Editing an antibody against a Campylobacterales transcriptional regulator

A lysine, the middle one of three in a row on a helix, stands out in this site on a transcriptional regulator from Campylobacterales. The binder is an antibody Fv. Nothing here is measured: structures are modelled, and binding changes reflect how a model rates each variant's interface.

Target: MTKLENSLLFLLYEKHGEVASYDEIFLALDPYNTMNKTALKSLVLGLKKKLATDSIQNVSMMGYRLINS

Starting antibody: VH: QVQLQQPGAELVQPGTSVRLSCKASGYTDTDVFMHWVKQRPGQGLEWIGEIYPLNGIINYNEKFKTKATLTVDKSSSTAYMQLSSLTSEDSAVYYCTRGEDYLVFLKYWGQGTLVTVSA VL: DIQMTQSPASLSASVGETVTITCRASGNDDYVVAWYQQKQGKSPQLLVYNNNNLADGVPSRFSGSESGTQYSLKINSLQPEDFGSYYCQHENDQLYTFGSGTKLELK

Predicted starting complex, target first:
Amino acid sequence: MTKLENSLLFLLYEKHGEVASYDEIFLALDPYNTMNKTALKSLVLGLKKKLATDSIQNVSMMGYRLINS
Amino acid sequence: QVQLQQPGAELVQPGTSVRLSCKASGYTDTDVFMHWVKQRPGQGLEWIGEIYPLNGIINYNEKFKTKATLTVDKSSSTAYMQLSSLTSEDSAVYYCTRGEDYLVFLKYWGQGTLVTVSA
Amino acid sequence: DIQMTQSPASLSASVGETVTITCRASGNDDYVVAWYQQKQGKSPQLLVYNNNNLADGVPSRFSGSESGTQYSLKINSLQPEDFGSYYCQHENDQLYTFGSGTKLELK
């Protein structure tokens, strides 16, 4: 996994299955505000296909959360 | 600069198998999926599948799941695609291609291998 | 099963004209779309990614946009080097699908 993918996965893991809001994700991963929601969607899509058992759920209009198997 | 090197052509007989290679060179990263794309003469592009070299995760287009087998040799930075039970429908150019970083777009493309299945 | 419907299939235009090529995805709206140019006898080249971001080195006369499940590539003021084939491509949940292609020819 790339550096940014690892950072997202770690953030979602630390949320213990709760939703990380879009703003929480951007604050943690993109402190200089160079990423938009489409870029985040691209990051999540790429990360999901590298996961064996866990998945990432888009909670519409709110953010993302880790779904453990 | 990532470069993807493919043989120019393969002439094969129906009912046989062929293994196509894609050698990556330059500043390559095993953290990125390698993809394979089919293009029949005068036709559009078809996505075949992808392989993640770091741990061997593979995703196939369902249409190609029994036709294509993706492998990788990390020590030589070479990806392979084996095509089985060849028919005239398999005559096409086959590209290897990959993205960059975490992005899901295909930035680097090989020159393609023209596979010709002769009667 | 998700389909990308690309239109038009072919298009004749003159240098200096503005053209728009569209892709429409069936199903949900969770797509990330890219656009590729392929000149005859060459490999595809990435033009636009993440719906509307230009790839490095792509002229600003190219632009991408989205509205609902419709995605568009616009080419302002066509140049001679812009003639060729164009493909949209989406990625959604481990699947990559290419549009059927648009052949852009000199009128």

Numbering runs sequentially along each chain. Antibody residues are marked heavy or light, and all others are the target's. That lysine, Lys49, initially meets heavy Phe33 and Glu50 and light Gln94 and Tyr96. Each mutant is made from the reference, the best design so far, and compared with it.

1. Q: Would heavy His35Asn, Tyr52Lys and Ile57Val with light Glu91Asp strengthen the predicted grip? A: No, it weakens, and no reliable pose emerges. Heavy Tyr52 had hydrogen-bonded to the Met1 backbone and, like heavy Ile57, lain against Lys50. A lysine there may be repelled, though the other edits could also be responsible.

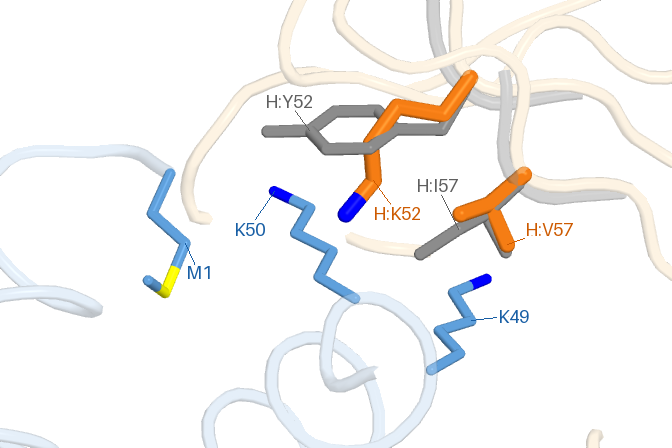
Heavy Tyr52Lys and Ile57Val on the reference pose near Met1, Lys49 and Lys50, with old side chains gray, new ones orange and target residues blue. Each close-up shows one of several predicted models, with close polar atoms joined by dashes; the text counts only contacts that most of the models share.

2. Q: Heavy Phe33Ser, Tyr52Gly, Leu54Ile and Val104Pro would impair recognition. True? A: True, predicted recognition suffers, and the pose is uncertain. The two lost rings had covered Lys50, one also reaching Lys49, while heavy Val104 sat against Ser42 and Leu45. Serine and glycine probably leave too little surface for the lysines' hydrocarbon stems.

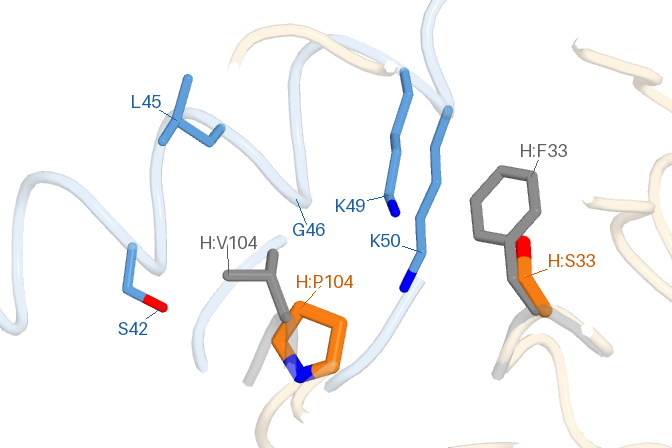
Heavy Val104Pro and Phe33Ser on the reference pose near Ser42, Leu45, Lys49 and Lys50.

3. Q: What consequence does heavy Leu103Glu have for binding? A: Predicted binding becomes stronger, making this mutant the reference. The leucine only grazed Ser42, whereas the glutamate rests against Gly46 and Lys50 and forms a salt bridge with the latter. These gains apparently outweigh the nearby negative charge of Glu5, although heavy Asp31 and Asp101 also shift their contacts.

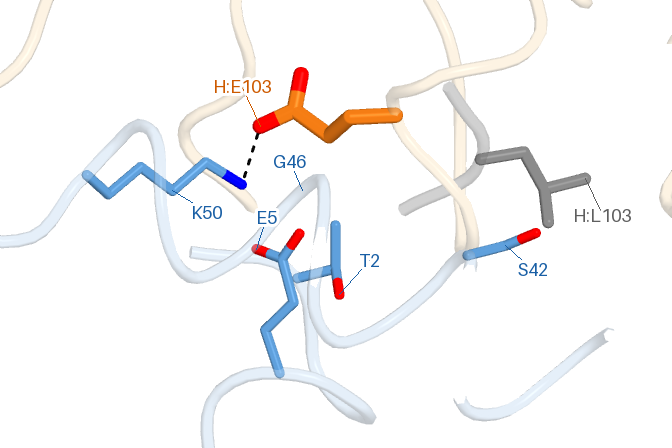
Heavy Leu103Glu with Glu5, Ser42, Gly46 and Lys50.

4. Q: Do light Asn92Asp and Tyr96Lys leave binding unchanged? A: No, computed binding goes up, and both edits are kept. Light position 92 makes no lasting contact before or after, and light 96 trades a hydrogen bond to Lys49 for a neighboring positive charge, which looks unfavorable. A new salt bridge from light Glu91 to Lys49 may compensate.

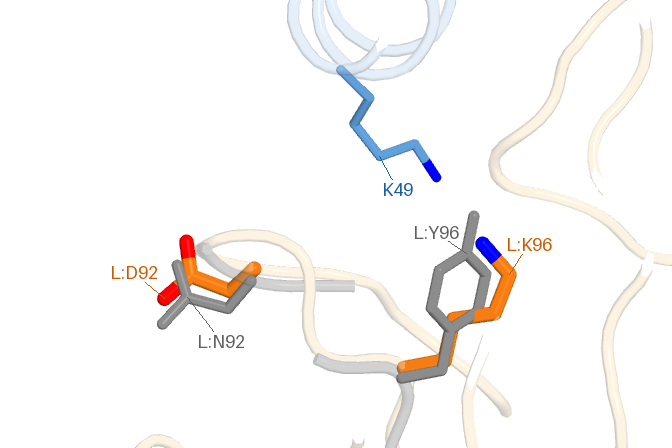
Light Tyr96Lys and Asn92Asp with Lys49.

5. Q: Would heavy Asp31Thr, Phe33Val and Asn55Ile with light Asn53Tyr be expected to raise or lower binding? A: Lower it greatly, leaving no dependable pose. Heavy Asp31 had bonded backbone to backbone with Met1, and heavy Phe33 had covered Lys49 and Lys50. Both asparagines were marginal contacts, so the first two edits are the likelier causes.

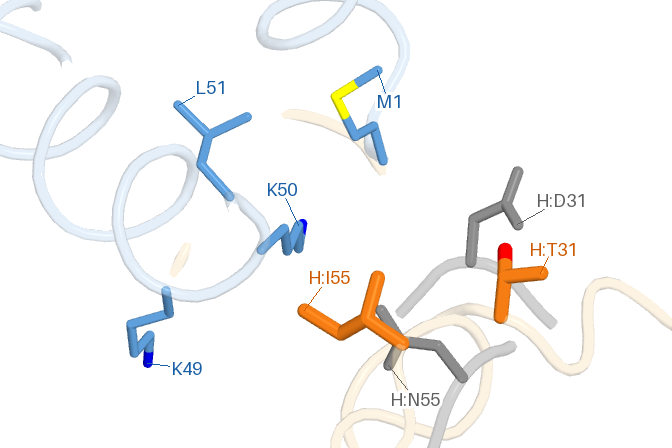
Heavy Asp31Thr and Asn55Ile on the reference pose near Met1 and Lys50.

6. Q: Would heavy Phe33Asp, Asn55Asp and Asp101Asn with light Asn50Arg tighten the grip? A: No, the modelled grip is far weaker, with no trustworthy pose. Light Asn50 had touched Ala39 and hydrogen-bonded to Ser42, a spot that may not suit a long arginine. Aspartate at heavy 33 complements the lysines' charge but probably cannot replace the ring's packing.

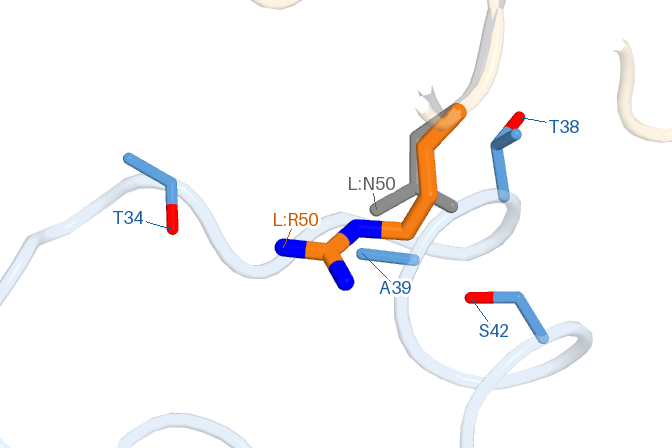
Light Asn50Arg on the reference pose near Thr38, Ala39 and Ser42.

7. Q: Heavy Ile57Asn and Val104Gln would impair recognition. True? A: True, predicted recognition declines. Yet the asparagine gains a hydrogen bond to the Lys50 backbone, and the glutamine keeps valine's packing while bonding to Ser42 and Lys49. Burying a polar amide beside Leu45 may cost more than those bonds repay. Heavy Asp101 also loses hold of Thr2 and Leu4.

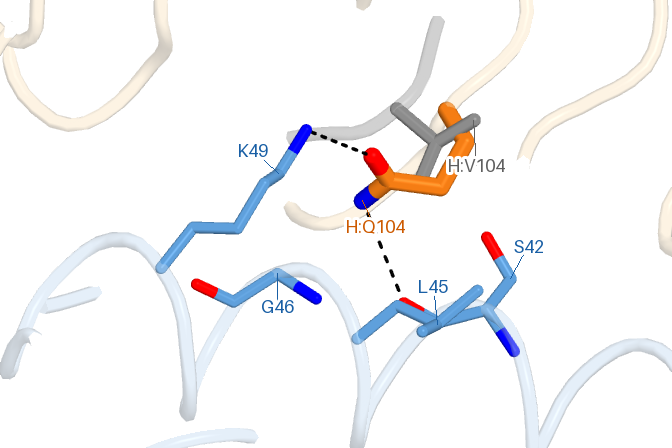
Heavy Val104Gln with Ser42, Leu45 and Lys49.

8. Q: What do heavy Phe105Thr and light Asp29Trp, Asn50Trp and Asn53Ser do to binding? A: It becomes much weaker in the model. Heavy 105 stops touching Ser42, while tryptophan at light 50 leans on Thr38 and Ala39 but gives up the hydrogen bond to Ser42. Losing that bond is a plausible cause. The other two new residues make no stable contact.

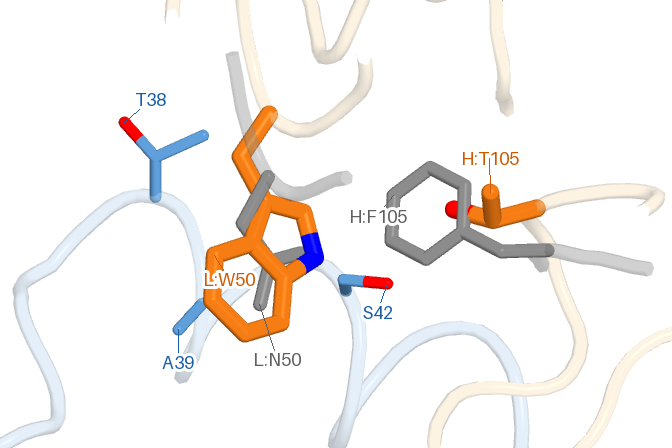
Light Asn50Trp and heavy Phe105Thr with Thr38, Ala39 and Ser42.

9. Q: Do heavy Val32Phe, Ile57Asn and Glu100Gly with light Glu91Ile leave binding unchanged? A: No, predicted binding rises, and all four enter the reference. Heavy 32, previously out of contact, now rests against Thr2, which may offset the loss of light Glu91's salt bridge to Lys49. Heavy 57 and 100 remain glancing contacts. Since heavy Ile57Asn is tolerated here, suspicion in mutant 7 shifts toward the glutamine.

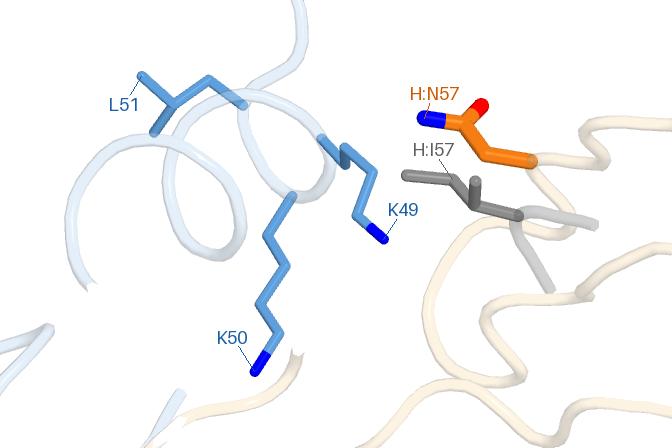
Heavy Ile57Asn with Lys49, Lys50 and Leu51.

10. Q: Should heavy Phe33Leu, Asn57Ile, Glu103Tyr and Phe105Ala raise or lower binding? A: Raise it, the model predicts, and this mutant becomes the reference. Leucine preserves the packing against Lys49 and Lys50, the restored isoleucine reaches Leu51 and Ala52, and heavy Asp31 and Tyr52 gain contacts with Met1. Together these seem to outweigh losing heavy 105's contact with Ser42 and the salt bridges of heavy Glu103 and Glu50.

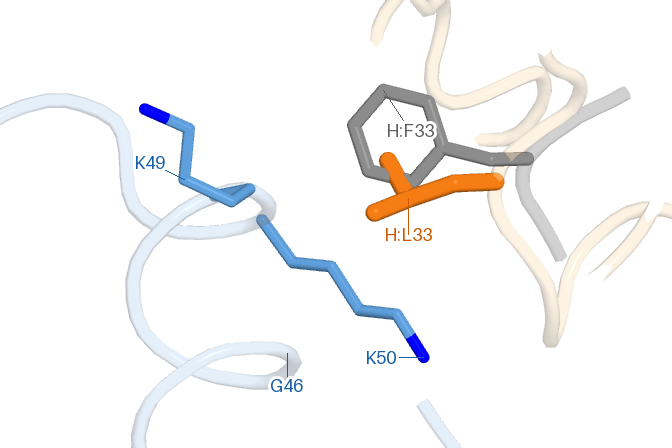
Heavy Phe33Leu with Gly46, Lys49 and Lys50.

11. Q: Would heavy Phe32His and light Val33Ile strengthen the grip? A: No, the predicted grip loosens. Phenylalanine sat against Thr2, but the smaller, more polar histidine only brushes Thr2 and Lys50. Light 33 stays out of contact, so the heavy edit is the likelier cause.

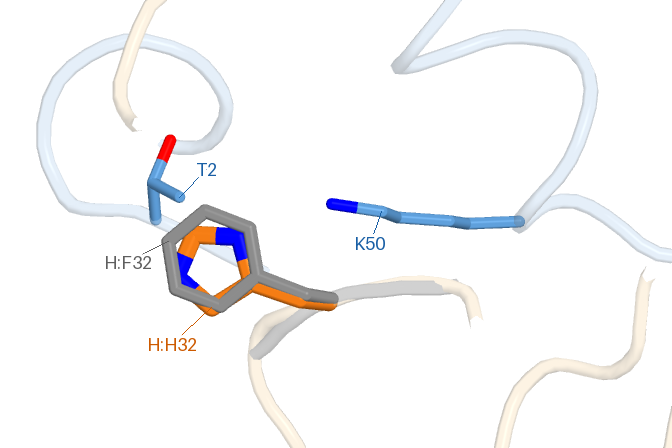
Heavy Phe32His with Thr2 and Lys50.

12. Q: Heavy Asp31Trp with light Asp29Gln, Asn50Tyr and Lys96Glu would impair recognition. True? A: True, computed recognition falls. Heavy 31 loses its hydrogen bonds to Met1 and Lys50, light 29 its backbone bond to Lys41, and light 50 exchanges its bond to Ser42 for packing. New salt bridges to Lys49 from light Glu96 and heavy Glu50 apparently cannot make up the difference.

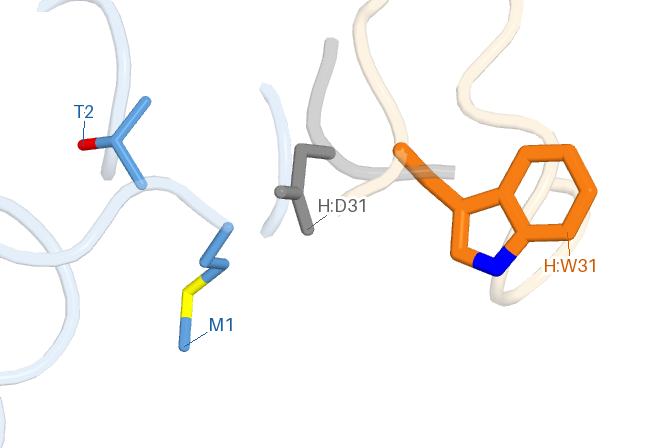
Heavy Asp31Trp with Met1 and Thr2.

13. Q: What consequence does heavy Val104Phe have? A: Predicted binding becomes far weaker, and no convincing pose remains. Valine fitted against Ser42 and Leu45, with its backbone hydrogen-bonded to Ser42. Phenylalanine is also hydrophobic, so its bulk is probably the trouble this close to the helix.

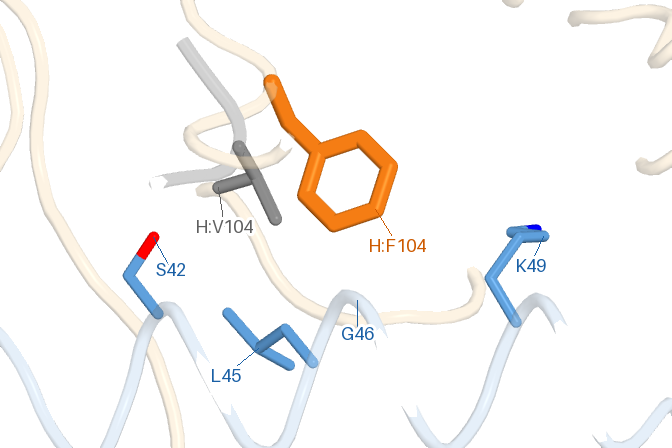
Heavy Val104Phe with Ser42, Leu45 and Gly46.

14. Q: Does heavy Asp31Ile leave binding unchanged? A: No, modelled binding drops sharply and the pose becomes unreliable. Aspartate touched Met1 and Thr2 and hydrogen-bonded to the Met1 backbone and to Lys50. Isoleucine's side chain cannot form hydrogen bonds, which suggests that this contact needs aspartate's polar tip.

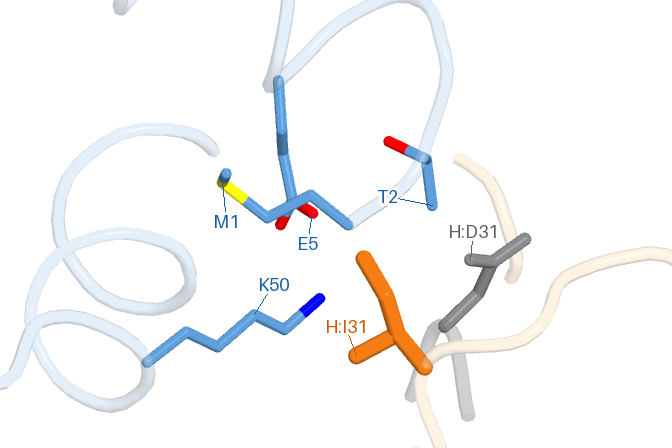
Heavy Asp31Ile on the reference pose near Met1, Thr2 and Lys50.

15. Q: Would light Asp92Trp be expected to raise or lower binding? A: Lower it greatly. Aspartate only skimmed Leu45, tryptophan skims Leu45 and Lys49, and heavy Glu50 even regains its salt bridge to Lys49. The contacts do not explain the drop, though lost negative charge or a disturbed loop might.

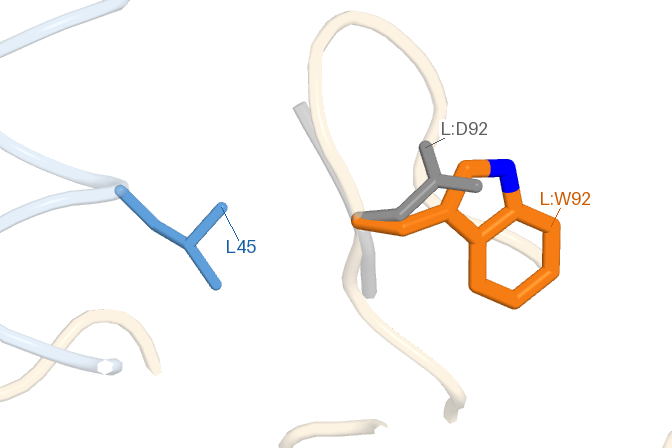
Light Asp92Trp with Leu45.

16. Q: Would heavy Ile57Leu, Asp101Asn and Tyr102Glu with light Asp93Leu strengthen the grip? A: No, the predicted grip is much weaker, with no credible pose. Leucine cannot keep light Asp93's salt bridge to Lys48, and the heavy 57 edit may disturb packing against Leu51 and Ala52. Heavy 101 and 102 made only faint contact, but none of the four can be singled out.

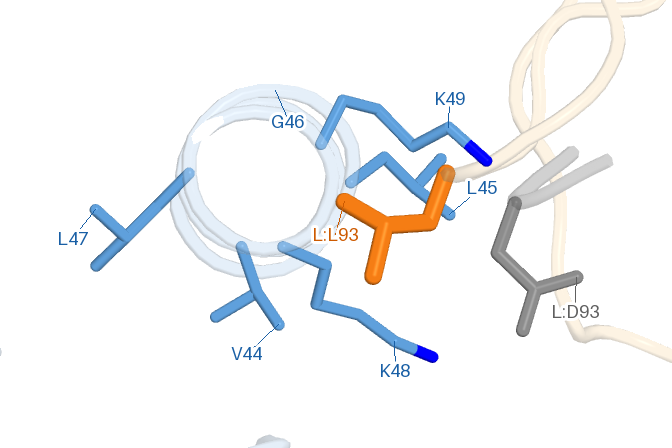
Light Asp93Leu on the reference pose near Leu45, Lys48 and Lys49.

Mutant 10 is the best design overall. Its predicted binding is far better than the starting antibody's, with moderate confidence in the interface. It carries heavy Val32Phe, Phe33Leu, Glu100Gly, Leu103Tyr and Phe105Ala, plus light Glu91Ile, Asn92Asp and Tyr96Lys.

Final antibody: VH: QVQLQQPGAELVQPGTSVRLSCKASGYTDTDFLMHWVKQRPGQGLEWIGEIYPLNGIINYNEKFKTKATLTVDKSSSTAYMQLSSLTSEDSAVYYCTRGGDYYVALKYWGQGTLVTVSA VL: DIQMTQSPASLSASVGETVTITCRASGNDDYVVAWYQQKQGKSPQLLVYNNNNLADGVPSRFSGSESGTQYSLKINSLQPEDFGSYYCQHIDDQLKTFGSGTKLELK

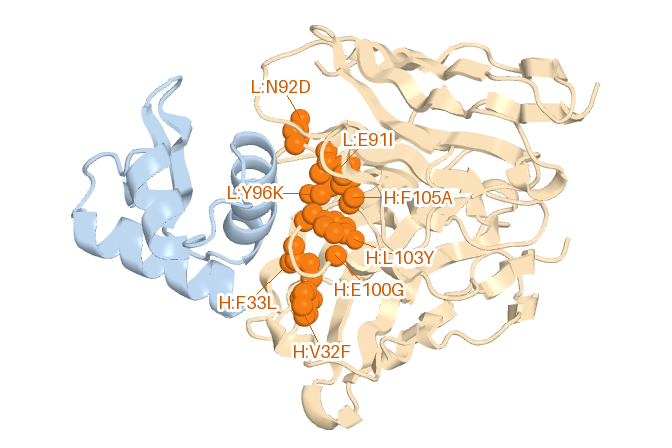
The whole final complex, with the target pale blue, the antibody pale orange and side chains that differ from the start as orange spheres.

The predictions favor aspartate at heavy 31 for the target's N-terminus, a compact valine at heavy 104 against Ser42 and Leu45, and aspartate over tryptophan at light 92. Single edits support each of these. Glutamate at heavy 103 also helps relative to leucine, but proves dispensable.

Less certainly, because the edits came in groups, they favor phenylalanine at heavy 32 against Thr2, and leucine or phenylalanine at heavy 33 with tyrosine at heavy 52 over the lysine stems. They also favor isoleucine at heavy 57 beside Leu51 and Ala52, asparagine at light 50 for Ser42, and aspartate at light 93 for Lys48.

The changes they disfavor are bulky residues at heavy 104 or light 50, hydrophobic ones at heavy 31, and small ones at heavy 33. Despite its charge, Lys49 seems to need packing more than salt bridges, which do not reliably improve predicted binding.